# A helical minibinder against a fungal DUF7709 domain

The starting design was a 66-residue minibinder that laid its second and third helices against the target, a fungal DUF7709 domain-containing protein. Every structure and binding effect described here was inferred by computation, and none was measured.

Target sequence: MSSLASVNNKIAGGGQSFPEIALADGSKVQTGTVGALLHNIRQYDELSDDAVAEREQLEKDMELAIPTLVKVGFFDLFGSDEWLAGASKGRRFLGQKAKDMGV

Starting binder: SEERLRKIKKEFEEVKKNSPEKYQPKMKKIWEKLEQLYPKADTPEGTESVLSMMEAFVEIAKEKLQ

Predicted complex (target, then binder):
């Protein structure tokens, strides 16, 4: 069972996965990972320093959104360094992870 | 729903208009990709997911460009 289904369950609130949607060029996106992203960033930014397990789970969930963000062009609009320049820990995590992946 | 999409598009256009000109073509290109997903969302869950992605894009752009 893929990690994408777990992220989608959090958005759907009851165990359903969102379907993949095909772009015009034939590639597919899992929209649920990006739909959850703002909620996950807000939770990540609000975590206490000792919520280690919760932080690690949110990091895994946020990382799942990166392929869709790349396909749609979010990292073409703002480079990884621009994501790192903000105050949000969650958005900085995304910027650093994307930079590590060569985006 | 169509009303929510209309509100998000109105906000997108305002954010784009207030953004530096060098970002506007890229913002338009991204928005066009997102709009293509909306008619392909065949379930209420898929529609909510696409609308939430559109809202996330507009919010991130607003925070970075204003």

Binder helix 2 ran from the target's L77 and V72 to a strand surface formed by I21, L23 and V29. Helix 3 crossed the target's T31, V34 and G35 and ended near its F78, W83 and R91. Mutations were tried singly, each on the best design so far, which I call the parent.

## Around the target's L77 and F78

M27Q was, in summary, a neutral change in predicted binding. Glutamine lay against the target's L77 as methionine had, so this helix 2 position seemed to tolerate a polar side chain of similar length. The binder's I60 and E63 picked up packing on the target's L38 and R91, but the starting design remained the parent.

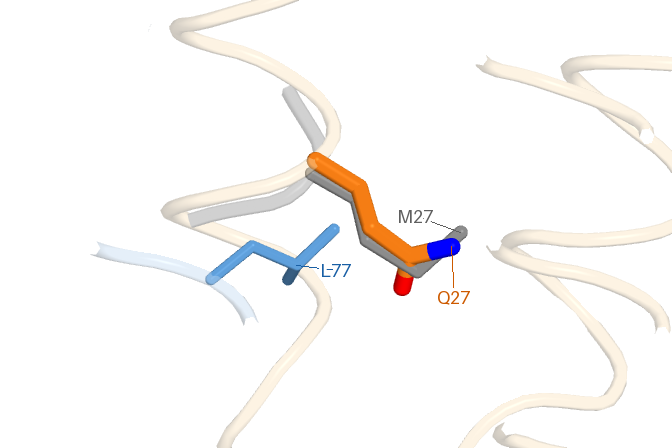
M27Q beside the target's L77, with the old side chain in gray, the new one in orange and the target in blue. The close-ups each come from a single predicted structure, whose polar contacts are dashed; the description keeps to bonds found in a majority of the models.

With K64A, binding was expected to stay level with the parent. Near the end of helix 3, lysine had rested on the target's F78 and hydrogen-bonded to the backbone of its E82. Alanine kept only the F78 contact, suggesting that the lysine's hydrogen bond brought little net benefit. The mutation was not kept.

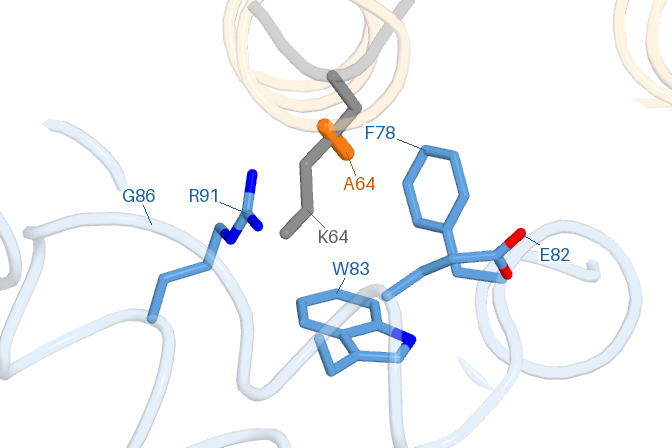
K64A with the target's F78, E82, W83 and R91.

Predicted affinity for I30L stayed about the same. Leucine took over isoleucine's place on helix 2, against the target's V72, G73, F74 and L77. Hydrogen bonds from the binder's K26, K33 and S49 to the target backbone disappeared, so these may have mattered less than the preserved hydrophobic packing. I30 was retained.

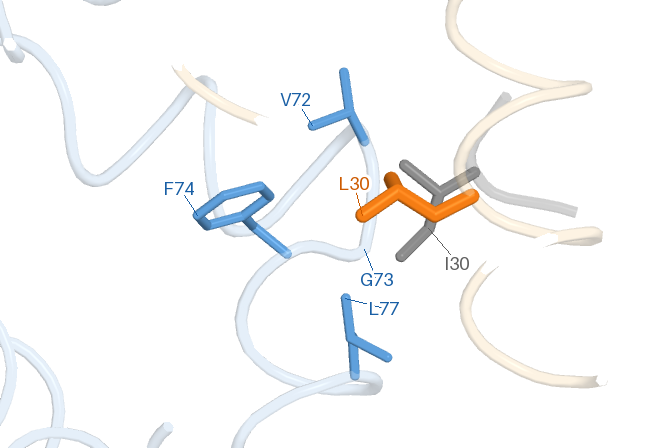
I30L against the target's V72, G73, F74 and L77.

## The middle of helix 3

By the model's reckoning, M53F was a stronger binder than the parent. Methionine had reached only the target's V34, whereas phenylalanine also met T31, T68, V72 and F74. The broad, rigid ring probably filled a largely nonpolar space that methionine had left partly empty, outweighing the loss of contact between the binder's L34 and the target's V72. This design became the parent, and F53 was carried forward.

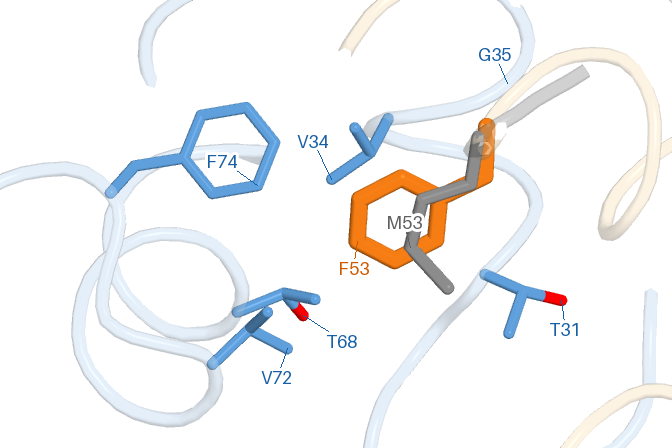
M53F among the target's T31, V34, T68, V72 and F74.

F57R amounted to a large predicted setback. One helical turn beyond F53, the binder's F57 had packed against the target's F74. The arginine design could not be placed reliably on the target, so there were no new contacts to interpret. Most likely, replacing an aromatic ring with a charge in such hydrophobic surroundings disrupted the interface. F57 stayed.

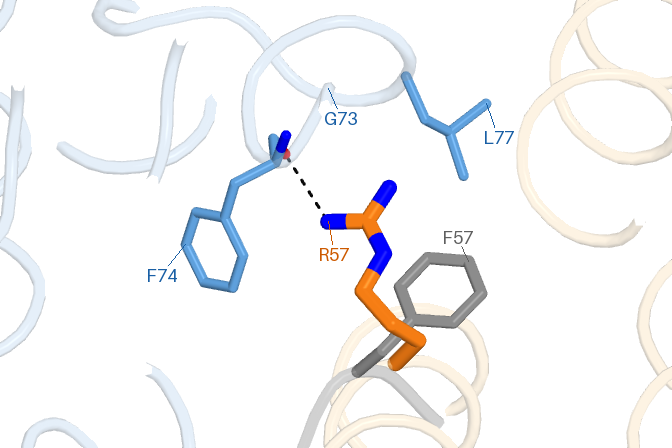
Position 57, the site of F57R, with the target's G73, F74 and L77.

## Helix 2 and the arginine rim

The L37M design was expected to bind about as well as the parent. Methionine covered the same strand residues of the target as leucine had, I21, L23 and V29. One aliphatic side chain apparently served as well as another, and the parent was unchanged.

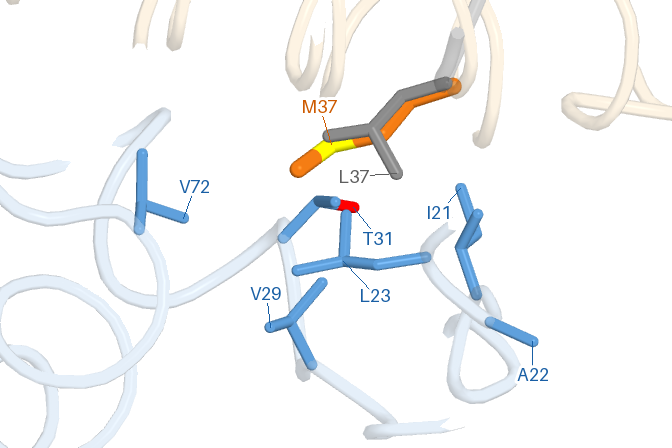
L37M over the target's I21, L23 and V29.

For E63R, predicted affinity held steady. On helix 3, glutamate had formed a salt bridge with the target's R91. Arginine packed against R91 instead, bringing its positive charge close to both that residue and the target's R42. Solvent screening or the new packing may have softened the repulsion. The mutation was not adopted.

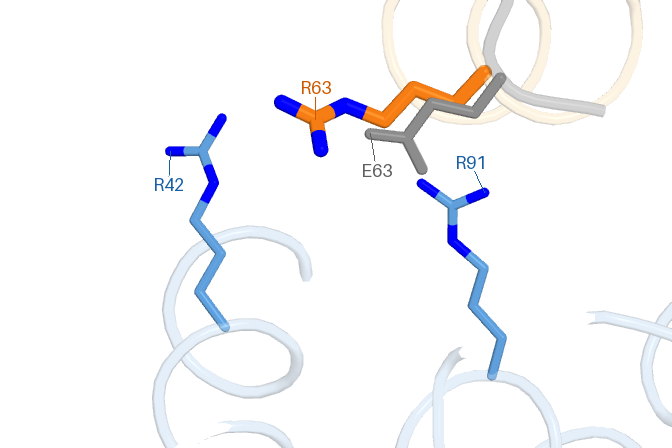
E63R near the target's R42 and R91.

The model judged I30T a weaker binder than the parent. Threonine made a hydrogen bond to the backbone of the target's V72 and still touched F74, but gave up isoleucine's packing on V72, G73 and L77. The binder's F53 also lost contact with the target's T31. Since leucine had been tolerated here, the position probably needed hydrophobic bulk, for which a hydrogen bond was a poor substitute. I30 stayed in place.

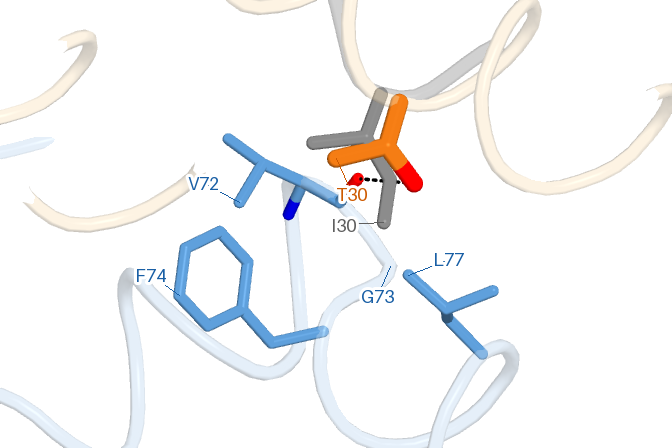
I30T with the target's V72, G73, F74 and L77.

The prediction for L37F came to a neutral change. The ring kept leucine's contacts with the target's L23 and V29 but exchanged I21 for V72. Nearby, the binder's V50 reached the target's I21, and S49 shifted from the target's F18 to P19; farther off, E63 gained a salt bridge to the target's R42. As with methionine, the patch seemed to accommodate a different hydrophobic shape without rewarding it, and L37 was retained.

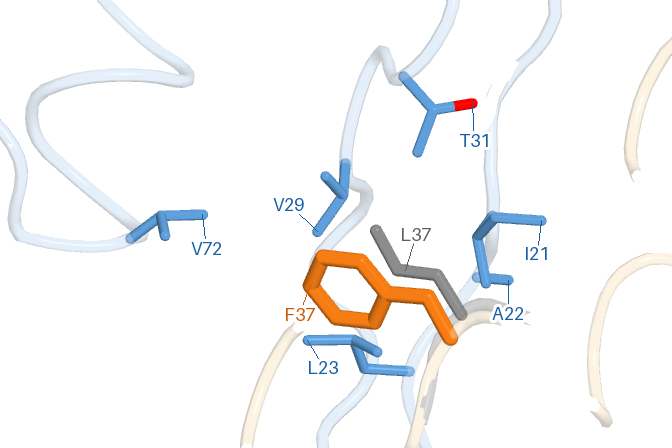
L37F with the target's I21, L23, V29 and V72.

With K33I in place, expected binding was level with the parent. This helix 2 lysine had lain across the target's L23 and V72 and hydrogen-bonded to the backbone of K71. Isoleucine kept the packing without the bond, suggesting that the lysine's hydrocarbon stem had been its more useful part. The binder's S49 also slipped off the target's F18, and the parent stood.

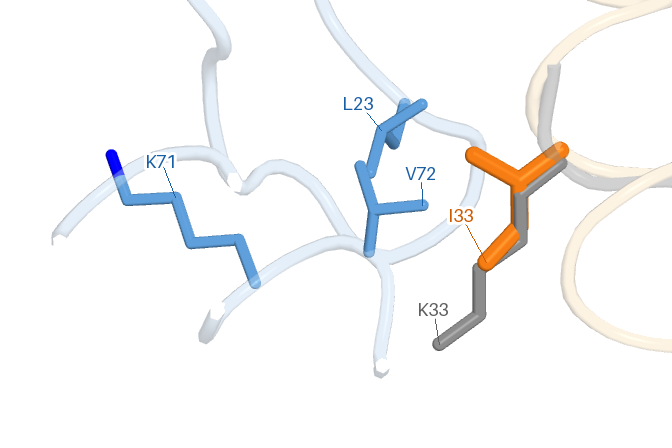
K33I beside the target's L23, K71 and V72.

## Along the length of helix 3

Predicted affinity was essentially unchanged by S52T. Both serine and threonine sat against the target's G35, where the lack of a side chain lets a helix approach closely. The extra methyl group found no new partner, and the mutation was left behind.

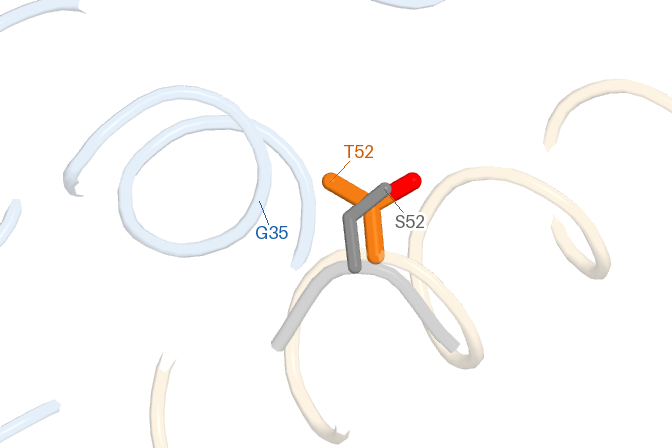
S52T facing the target's G35.

In the model, L65F was as good a binder as the parent. At the tip of helix 3, phenylalanine touched only the target's F78, just as leucine had, while the binder's K64 lost its packing on the target's E82. The larger ring apparently had little more surface to cover, so L65 remained.

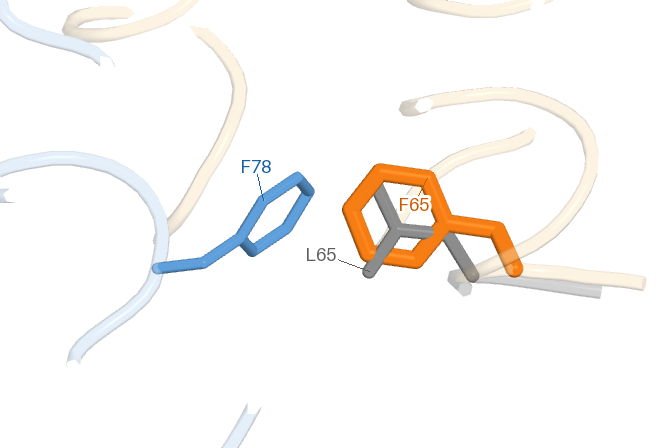
L65F next to the target's F78.

I60F, too, worked out as neutral in the prediction. Isoleucine had packed on the target's W83, with its backbone hydrogen-bonded to R91. Phenylalanine lost that bond but spread across the target's L38, F74, F78, W83 and R91. Elsewhere, the binder's E63 gained a salt bridge to the target's R42, and S49 lost its packing on T31. The contacts did not readily explain why such broad packing brought no benefit, and I60 was kept.

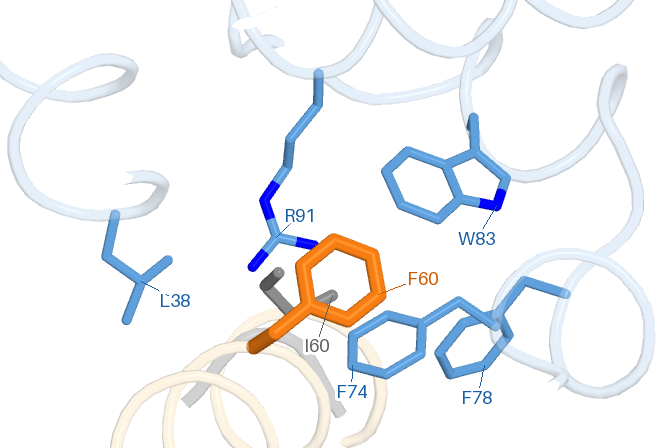
I60F among the target's L38, F74, F78, W83 and R91.

Binding of the E45D design was expected to match the parent's. At the start of helix 3, aspartate leaned on the target's loop residue F18, as glutamate had. Shortening the side chain preserved both charge and contact, which probably accounted for the tie. The parent did not change.

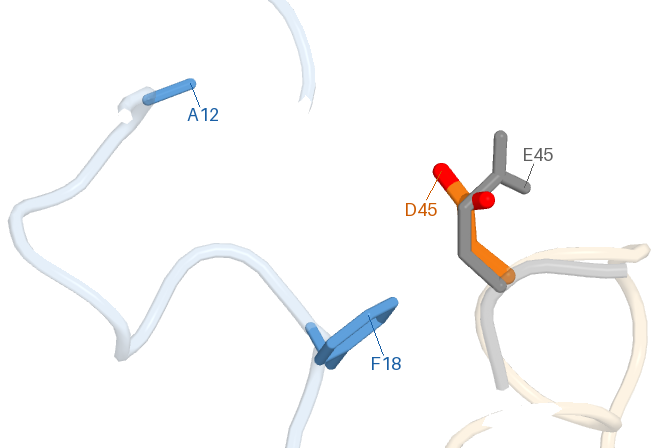
E45D near the target's F18 and A12.

Predicted affinity for E59K remained about where it was. Lysine kept glutamate's packing on the target's L38 but replaced the salt bridge to R42 with a pairing of like charges. The binder's K64 also stopped packing on the target's E82. Together with E63R, this suggested that neither rim salt bridge was essential by itself. E59 was retained.

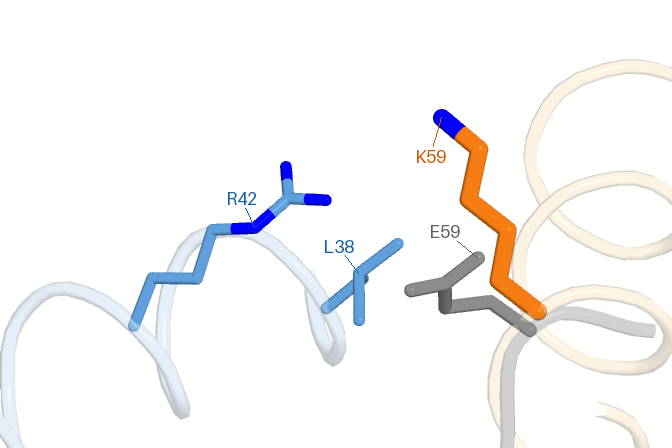
E59K with the target's L38 and R42.

By the model's estimate, K64M was a far stronger binder than the parent. Lysine had packed on the target's F78 and E82 and hydrogen-bonded to the E82 backbone. Methionine gave up the bond, kept the packing and extended it to W83 and R91, while the binder's E63 added a salt bridge to the target's R42. Alanine had also removed the charge, without benefit, though in an earlier parent. The gain therefore probably came from a long, uncharged side chain settling against the aromatic residues. M64 was carried forward.

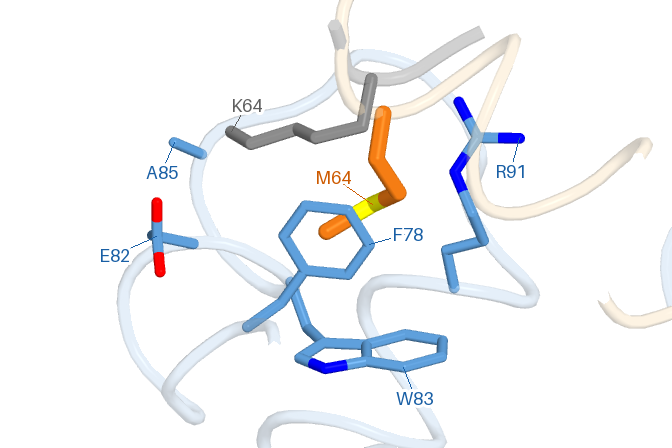
K64M against the target's F78, E82, W83 and R91.

## The complex as a whole

The best design combined M53F and K64M. It was predicted to bind far better than the starting design, and its interface was modelled with confidence.

Final binder: SEERLRKIKKEFEEVKKNSPEKYQPKMKKIWEKLEQLYPKADTPEGTESVLSFMEAFVEIAKEMLQ

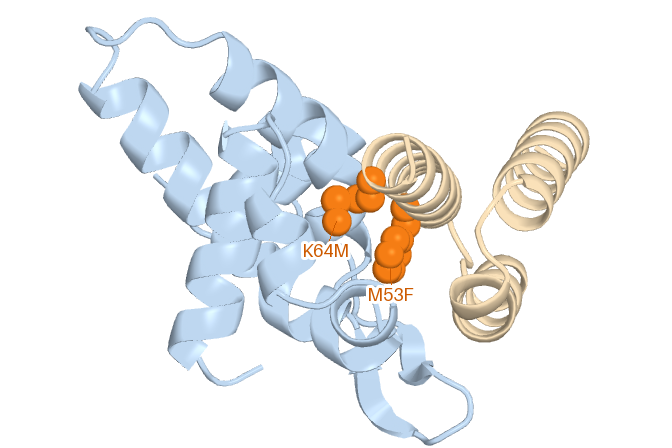
The final complex, with the target in pale blue, the binder in pale orange and the M53F and K64M side chains as orange spheres.

## What the target wants from a binder

The predictions favored hydrophobic coverage of the target's V72, F74, L77, F78 and W83, carried chiefly by binder positions 30, 53, 57 and 64. They favored isoleucine or leucine at 30, an aromatic ring at 53 reaching from the target's V34 to F74, phenylalanine retained at 57, and a long nonpolar side chain such as methionine at 64.

The surrounding positions were more forgiving. Binder positions 37, 60 and 65 accepted other hydrophobic residues without predicted gain, 27 and 33 took polar or nonpolar ones, and 45 and 52 tolerated conservative swaps. The charge at either 59 or 63 could be reversed, although the two were never reversed together.

The predictions argued against a charged residue such as arginine at 57, and against a small polar one at 30 even when it offered a hydrogen bond. Added bulk was not enough in itself: it was favored at 53, where it reached new nonpolar surface, but went unrewarded at 37, 60 and 65.